# Fitting a minibinder to ribosomal protein L22

The surface this binder covers on 50S ribosomal protein L22, from Planctomycetota, is mostly helical. One end is rich in lysine and arginine, while the middle and far end offer valines, leucines and alanines edged by polar groups. The binder, a 90-residue miniprotein, lays three helices against it.

Target sequence: MAKKKQVNKTQAVKEYLKANPKAKNVEVVDALAKKGIKISNNYVSNIKTTHNKRRQAVRKVVAKGGIGIPEVKAALAFLKVVGSVKAATQALAVAQEIREIV

Starting binder: SVMAAFLPHLQPILTDYGDKVDAALAEGKRKGIPAKEVEKELDALFDQVVDQILSKADEMPPDPELDKYVPRVVRILAAMNEALKIMVNN

Structure prediction before any mutation:
Amino acid sequence: MAKKKQVNKTQAVKEYLKANPKAKNVEVVDALAKKGIKISNNYVSNIKTTHNKRRQAVRKVVAKGGIGIPEVKAALAFLKVVGSVKAATQALAVAQEIREIV
Amino acid sequence: SVMAAFLPHLQPILTDYGDKVDAALAEGKRKGIPAKEVEKELDALFDQVVDQILSKADEMPPDPELDKYVPRVVRILAAMNEALKIMVNN
């Protein structure tokens, strides 16, 4: 019987897929079951979908034309106000409470 | 929440990126490194921070809020990287 949910289920699937990028969901389920990790086909599918969706979204942002002149001008103004890239990135890290800036 | 677990990990990733960019800009100015070479380093640092953010997000359970948040952070960093390249050229 499977133990209670392990923290590393997502990591185990991710590691297997990194080593076996073309693996079918059933192959992942079977391989992890041999290691005592019980997961469903839907769990693997959700991880694959989430992984791909994140990469695709980022690819669209960094593609040519993804960043416009108004955004670059705003970034220039922000960098001039805060005085360093470190200060700018630290401000972004603490802005979690202001998710609607843009 | 997944966001509450993710955000503390994002902070050191962004801080390290900012430190490395500041250092690259300072070295470029001090040594008179051509703008084109500084821009290549800025692009490398940007690619590195994006990979770090995506790798950390992959450690989280699937979450729609995280899926919206990660591209927004990358977008801000991309705009900053373009702004930095403008500053380096002038």

All structures and binding effects here are computational predictions, with no experimental measurements behind them. Each mutant is made from the best design so far and compared with it. Substitutions are always in the binder, and the residues they touch belong to the target.

1. What does valine in place of Met80 do? The methionine, on the third helix, grazes a largely hydrophobic patch including target Leu79, Val85 and Leu92. The mutant ranks worse. Valine settles against Leu79 alone, and is probably too short to reach across the patch.

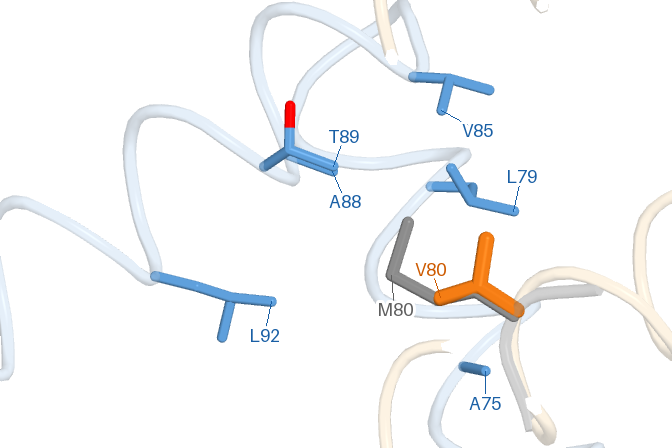
Valine in place of Met80 near target Leu79, Val85 and Leu92, with the old side chain gray, the new one orange and the target's residues blue. Throughout, dashed lines are the polar contacts of just the one model drawn; some don't hold up in repeat predictions, and the text doesn't count them.

2. How about glutamate in place of Leu7, with tyrosine in place of Asp67? The leucine brushes target Gln96, and the aspartate forms a salt bridge with Arg54. Predicted affinity decreases. Tyrosine trades the bridge for packing on Lys53 and Arg54, while glutamate meets Gln96 but sits near the like-charged Glu100. Either could be responsible.

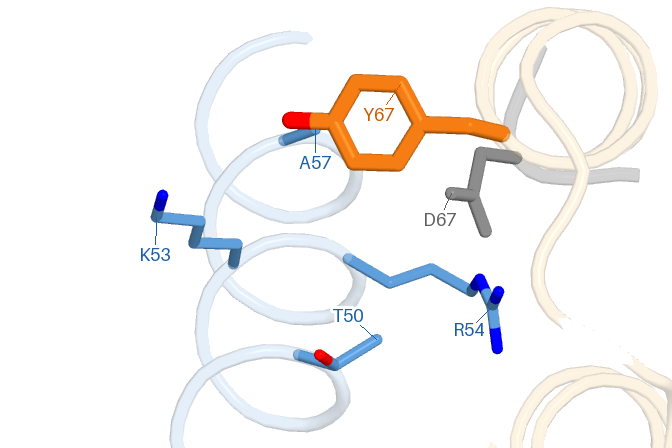
Tyrosine in place of Asp67, beside target Lys53 and Arg54.

3. What happens with phenylalanine in place of Leu84, which rests on target Leu79 and Val85? This one ranks lower. The ring keeps both partners, but binder Met87 loses target Leu76, suggesting that the extra bulk disturbs neighboring packing.

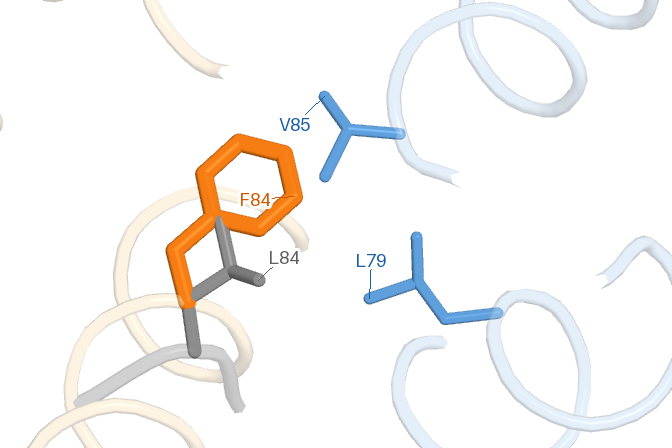
Phenylalanine in place of Leu84, with target Leu79 and Val85.

4. What about arginine in place of Glu59, plus isoleucine in place of Leu66? The originals lightly touch target Lys14 and Arg54, respectively. The ranking is essentially unchanged. Arginine only skims Gln11 and Lys14, which may be why reversing the charge matters little. Isoleucine packs on Arg54 and binder Pro62 reaches target Asn46, but the pair is not kept.

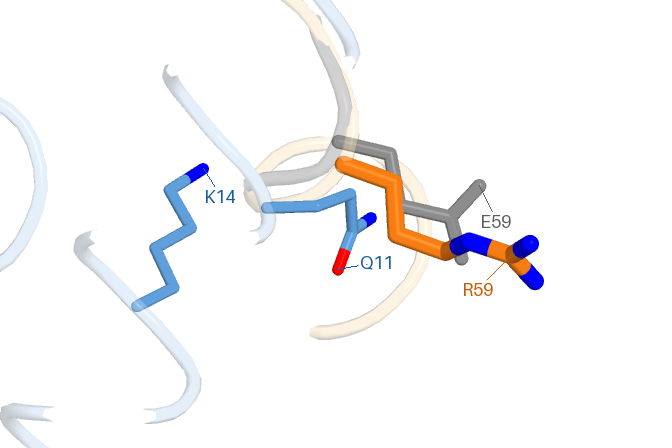
Arginine in place of Glu59, near target Gln11 and Lys14.

5. How does threonine in place of Asp67 fare, given the aspartate's salt bridge to target Arg54? It is predicted to boost binding greatly, and this mutant becomes the best design so far. Threonine hydrogen-bonds to Arg54 and packs against both it and Lys53. Nearby, binder Pro62 gains target Tyr43, Asn46 and Ile47. A compact residue offering both a hydroxyl and a methyl group may let the adjoining loop sit closer.

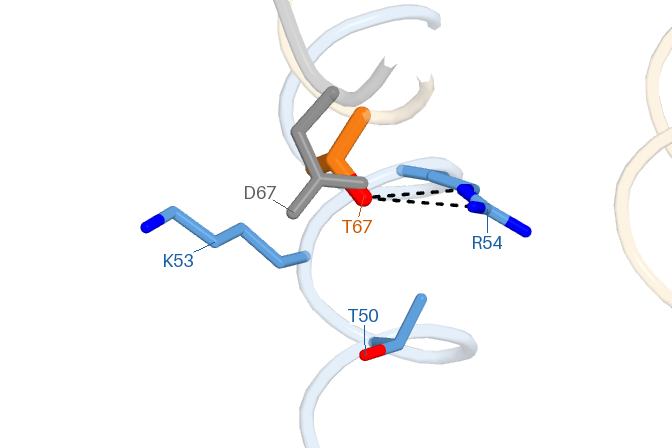
Threonine in place of Asp67, beside target Thr50, Lys53 and Arg54.

6. And alanine in place of Thr67, which packs on target Lys53 and Arg54 and hydrogen-bonds to the latter? The mutant ranks far worse. No reliable binding arrangement emerges, so its contacts cannot be read. Smallness alone is evidently not enough, and threonine's hydroxyl, its branched shape or both seem to matter.

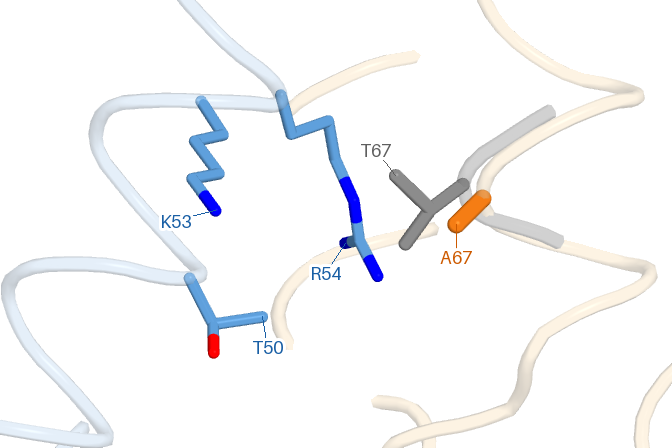
Alanine in place of Thr67, with target Thr50, Lys53 and Arg54.

7. What comes of serine in place of Thr15, a first-helix residue in slight contact with target Lys86, Thr89 and Gln90? Predicted affinity holds about steady, and threonine stays. Serine gains a hydrogen bond to Lys86, but such bonds at an interface's edge compete with water and may add little.

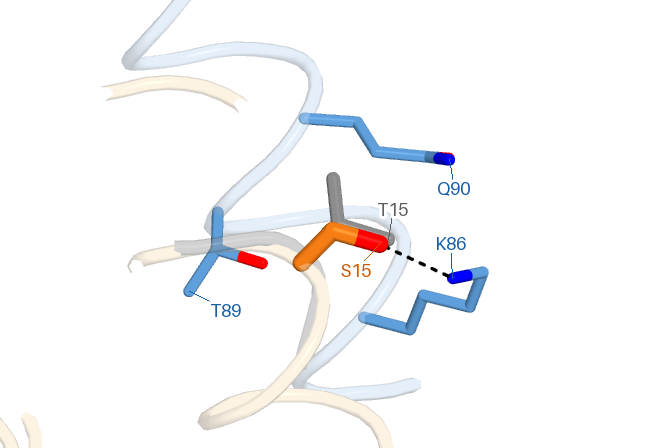
Serine in place of Thr15, near target Lys86, Thr89 and Gln90.

8. What does tyrosine in place of Asp22 change? The aspartate lies against target Ser84 and Val85 and hydrogen-bonds to the backbone of Val85 and Lys86. The substitution is predicted to diminish binding. Tyrosine merely grazes Val85, and binder Leu14 and Asp19 lose contacts too. Aspartate probably caps the exposed backbone amides at the start of this target helix, a job tyrosine is poorly shaped for.

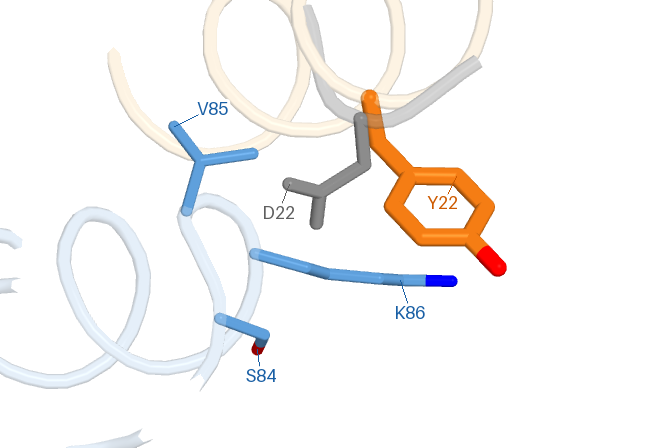
Tyrosine in place of Asp22, with target Ser84, Val85 and Lys86.

9. How do glutamate in place of Leu7 and threonine in place of Ile86 work together? Leu7 now packs on target Gln96 and Glu100, while Ile86 brushes Val72. The pair ranks far lower. The binder shifts position, putting the glutamate on Val85 and the threonine on Val62. Repulsion from Glu100 could contribute, but so could losing the hydrophobic isoleucine.

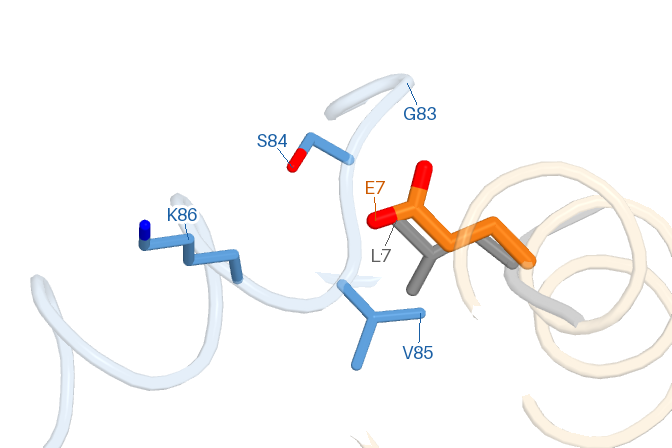
Glutamate in place of Leu7 near target Ser84, Val85 and Lys86, with the old binder laid onto the new pose.

10. What about tyrosine in place of both Glu59 and Ala83? The glutamate skims target Val7 and Thr10, and the alanine nestles against Ala75 and Leu76. The result ranks worse. Tyr59 reaches Gln11 and Lys14, and Tyr83 spreads over Val72, Leu76 and Leu79, but binder Asp22 and Arg75 lose packing. One or both rings may prop the surfaces apart.

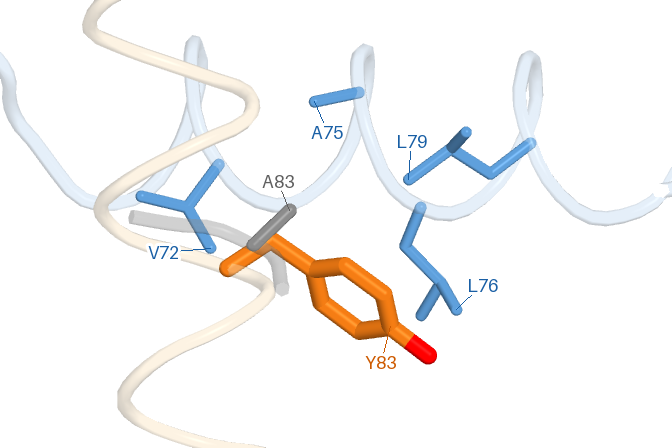
Tyrosine in place of Ala83, among target Val72, Ala75, Leu76 and Leu79.

11. What follows from alanine in place of Leu66, with isoleucine in place of Val74? The leucine leans on target Arg54 and the valine on Val58. Predicted affinity decreases sharply, and the complex has no trustworthy placement. Lost packing at one site or crowding at the other is plausible, but this mutant cannot separate them.

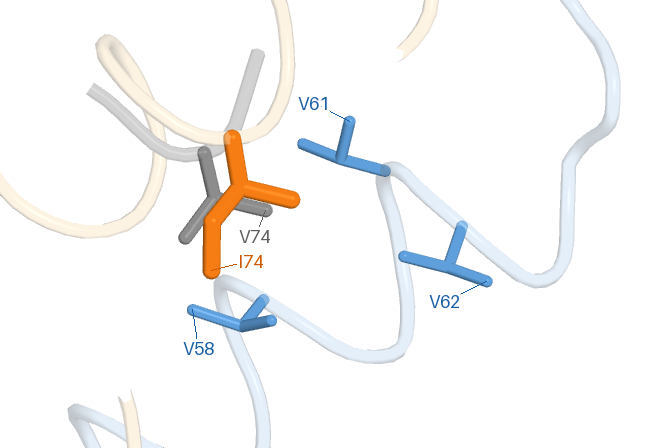
Isoleucine in place of Val74, near target Val58, Val61 and Val62.

12. What is the effect of tryptophan in place of Asp58? This second-helix aspartate touches target Lys14, hydrogen-bonds to His51 and forms salt bridges with Arg54 and Arg55. The mutant ranks much lower, and where it would sit is uncertain. A large neutral ring likely cannot replace a small acid amid so much positive charge.

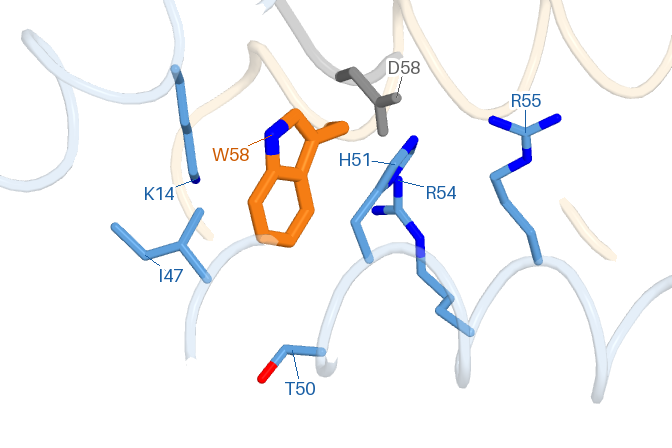
Tryptophan in place of Asp58, with target Lys14, His51, Arg54 and Arg55.

13. How about isoleucine in place of Pro12, alongside aspartate in place of Thr67? The proline has no lasting target contact, while the threonine engages Lys53 and Arg54. Together they are predicted to diminish binding greatly. Isoleucine finds no steady partner either. Aspartate restores the Arg54 salt bridge, but binder Pro62 loses target Tyr43. Undoing the earlier gain at position 67 is the likeliest cause.

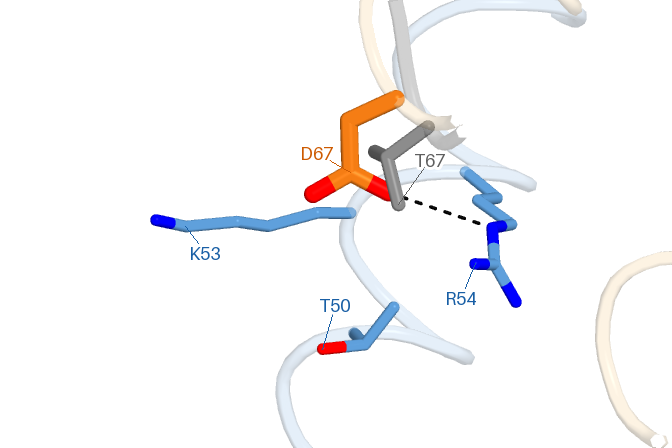
Aspartate in place of Thr67, beside target Thr50, Lys53 and Arg54.

14. What happens with aspartate in place of Gly18, which lightly contacts target Val85, Lys86 and Thr89? It ranks far worse. The new side chain packs on Val85 and Lys86 and hydrogen-bonds to Thr89, yet binder Leu14 and Tyr17 lose their hold on Thr89, and Asp19 its packing on Lys86. Glycine probably allows the helices a closeness that aspartate blocks.

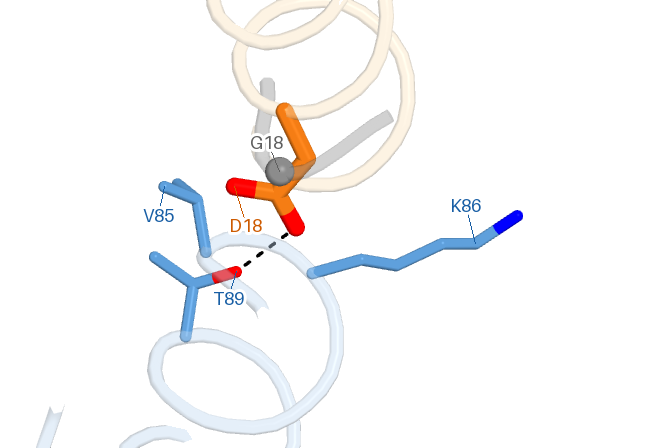
Aspartate in place of Gly18, with target Val85, Lys86 and Thr89.

15. What of methionine in place of Gln11, combined with aspartate in place of Thr67? The glutamine rests on target Ala93, and the threonine on Lys53 and Arg54. A large decrease in predicted affinity follows. Methionine keeps Ala93 and aspartate bridges to Arg54, while binder Pro62 leaves target Tyr43 and Ile47. Suspicion again falls on position 67, leaving methionine's own effect unknown.

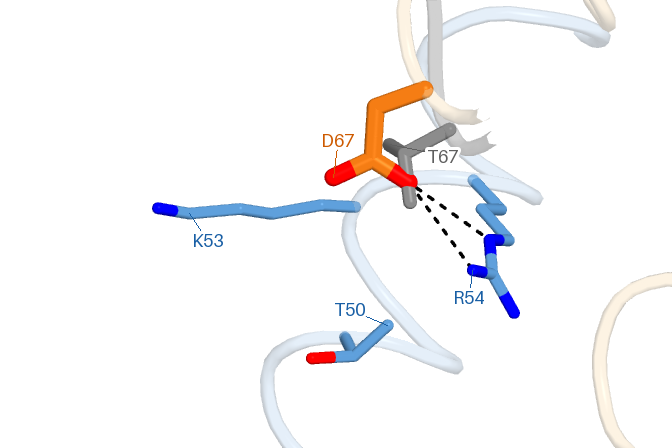
Aspartate in place of Thr67, near target Lys53 and Arg54.

16. How does leucine in place of Ala79, which sits against target Glu71, turn out? The mutant ranks much worse. Leucine touches Ile67, Glu71 and Val72, but binder Arg75 and Ala78 both lose their packing on target Ile67, and Arg75 its packing on Glu71. The larger side chain seems to displace its neighbors.

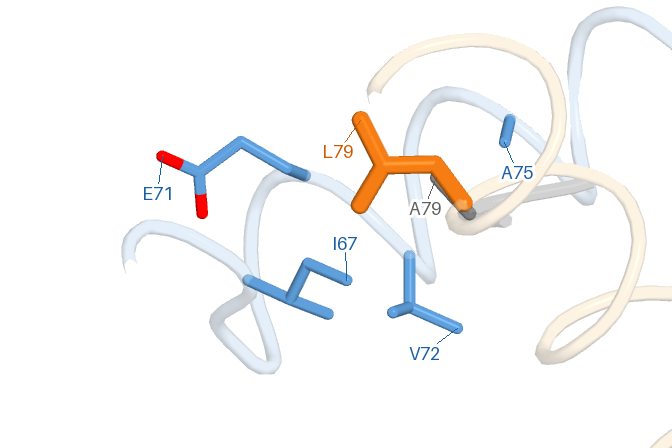
Leucine in place of Ala79, among target Ile67, Glu71, Val72 and Ala75.

17. What about alanine in place of Val21, with phenylalanine in place of Met60? The valine packs on target Val85, and the methionine, in a loop, brushes Thr10. This mutant ranks higher and becomes the best design so far. Alanine keeps Val85, which binder Tyr17 now reaches too, while phenylalanine still only brushes Thr10. Binder Ala57 loses packing on target Arg54. Trimming position 21 may let the first helix settle closer, but neither substitution is tested alone.

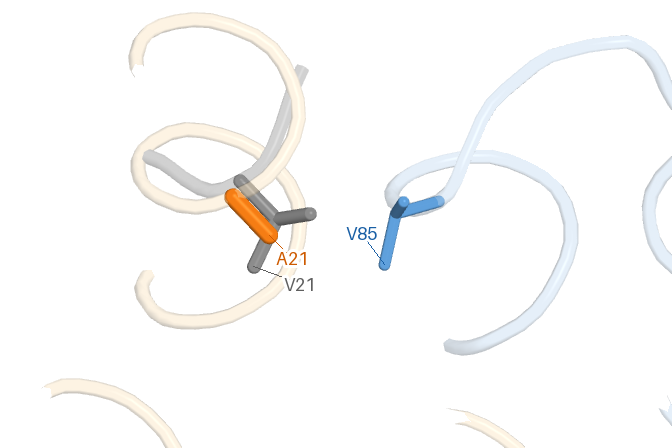
Alanine in place of Val21, beside target Val85.

18. What do lysine in place of Leu14 and isoleucine in place of Ala83 bring? Leu14 packs on target Ala93 and makes a backbone hydrogen bond with Thr89, while Ala83 meets Ala75 and Leu76. Predicted affinity decreases steeply. Lysine keeps Ala93 without the hydrogen bond, and isoleucine adds Leu79. Contacts shuffle elsewhere, with binder Tyr17 and Pro62 among those losing partners. The added charge, the added bulk or both may unseat the helices.

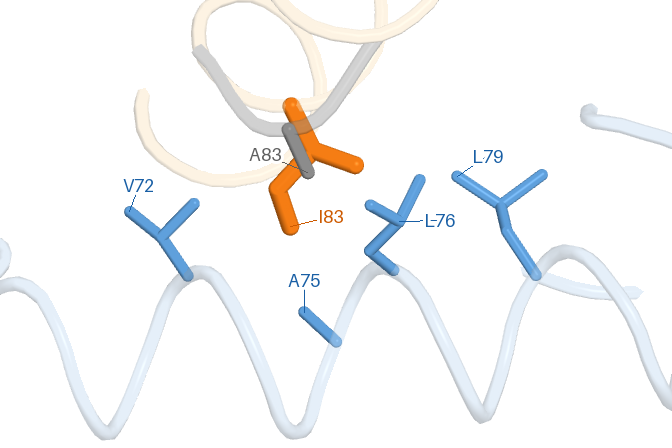
Isoleucine in place of Ala83, with target Val72, Ala75, Leu76 and Leu79.

19. What does alanine in place of Leu66 do by itself, given that the leucine packs on target Arg54? It ranks lower. Alanine hardly reaches Arg54, although binder Ala57 regains packing there. A larger hydrophobic residue probably covers the arginine's long stem better, which may explain part of the result in mutant 11.

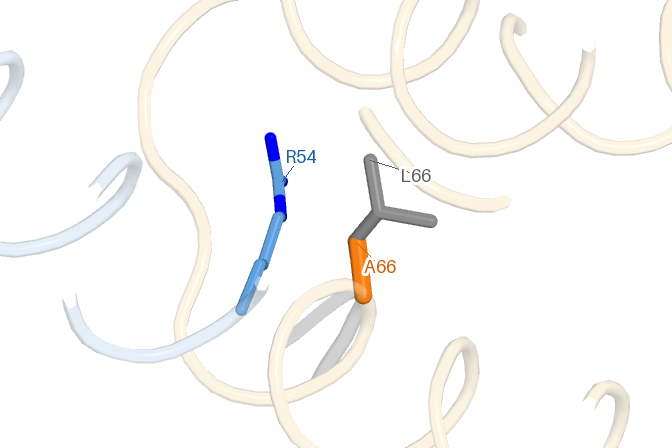
Alanine in place of Leu66, beside target Arg54.

The best design overall is mutant 17, carrying threonine in place of Asp67, alanine in place of Val21 and phenylalanine in place of Met60. It ranks far better than the starting binder, and its interface is predicted with confidence.

Final binder: SVMAAFLPHLQPILTDYGDKADAALAEGKRKGIPAKEVEKELDALFDQVVDQILSKADEFPPDPELTKYVPRVVRILAAMNEALKIMVNN

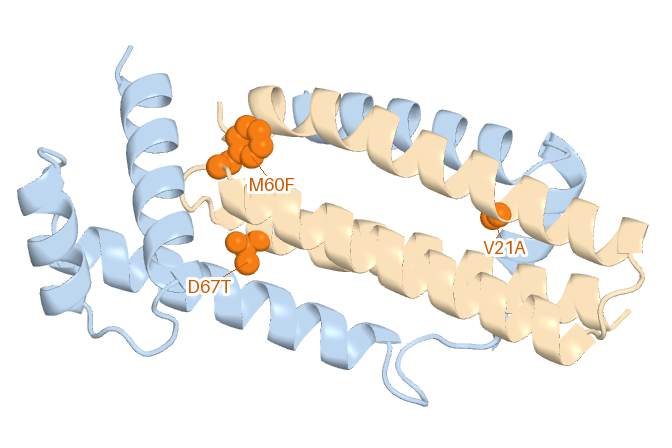
The final complex, with the target pale blue, the binder pale orange and the side chains that differ from the start as orange spheres.

So what does this target want? At its basic end, the predictions favor surrounding target Arg54 with an acid at binder position 58, a hydrophobic residue such as leucine at 66 and threonine at 67, with binder Pro62 lying on the target's Tyr43 helix. Around target Val85 and Lys86, they favor aspartate at binder position 22 to meet the backbone and glycine at 18 to leave room. Along the binder's third helix, they favor alanine at 79, a long, flexible methionine at 80 and leucine at 84. Alanine at 21 and 83 and phenylalanine at 60 are reasonable choices, though the evidence comes only from paired substitutions.

The predictions argue against bulk where the helices meet closely, against removing the acids at binder positions 22 and 58 and, more tentatively, against an acid near target Glu100. A substitution that gains contacts of its own often ranks worse when its neighbors lose theirs.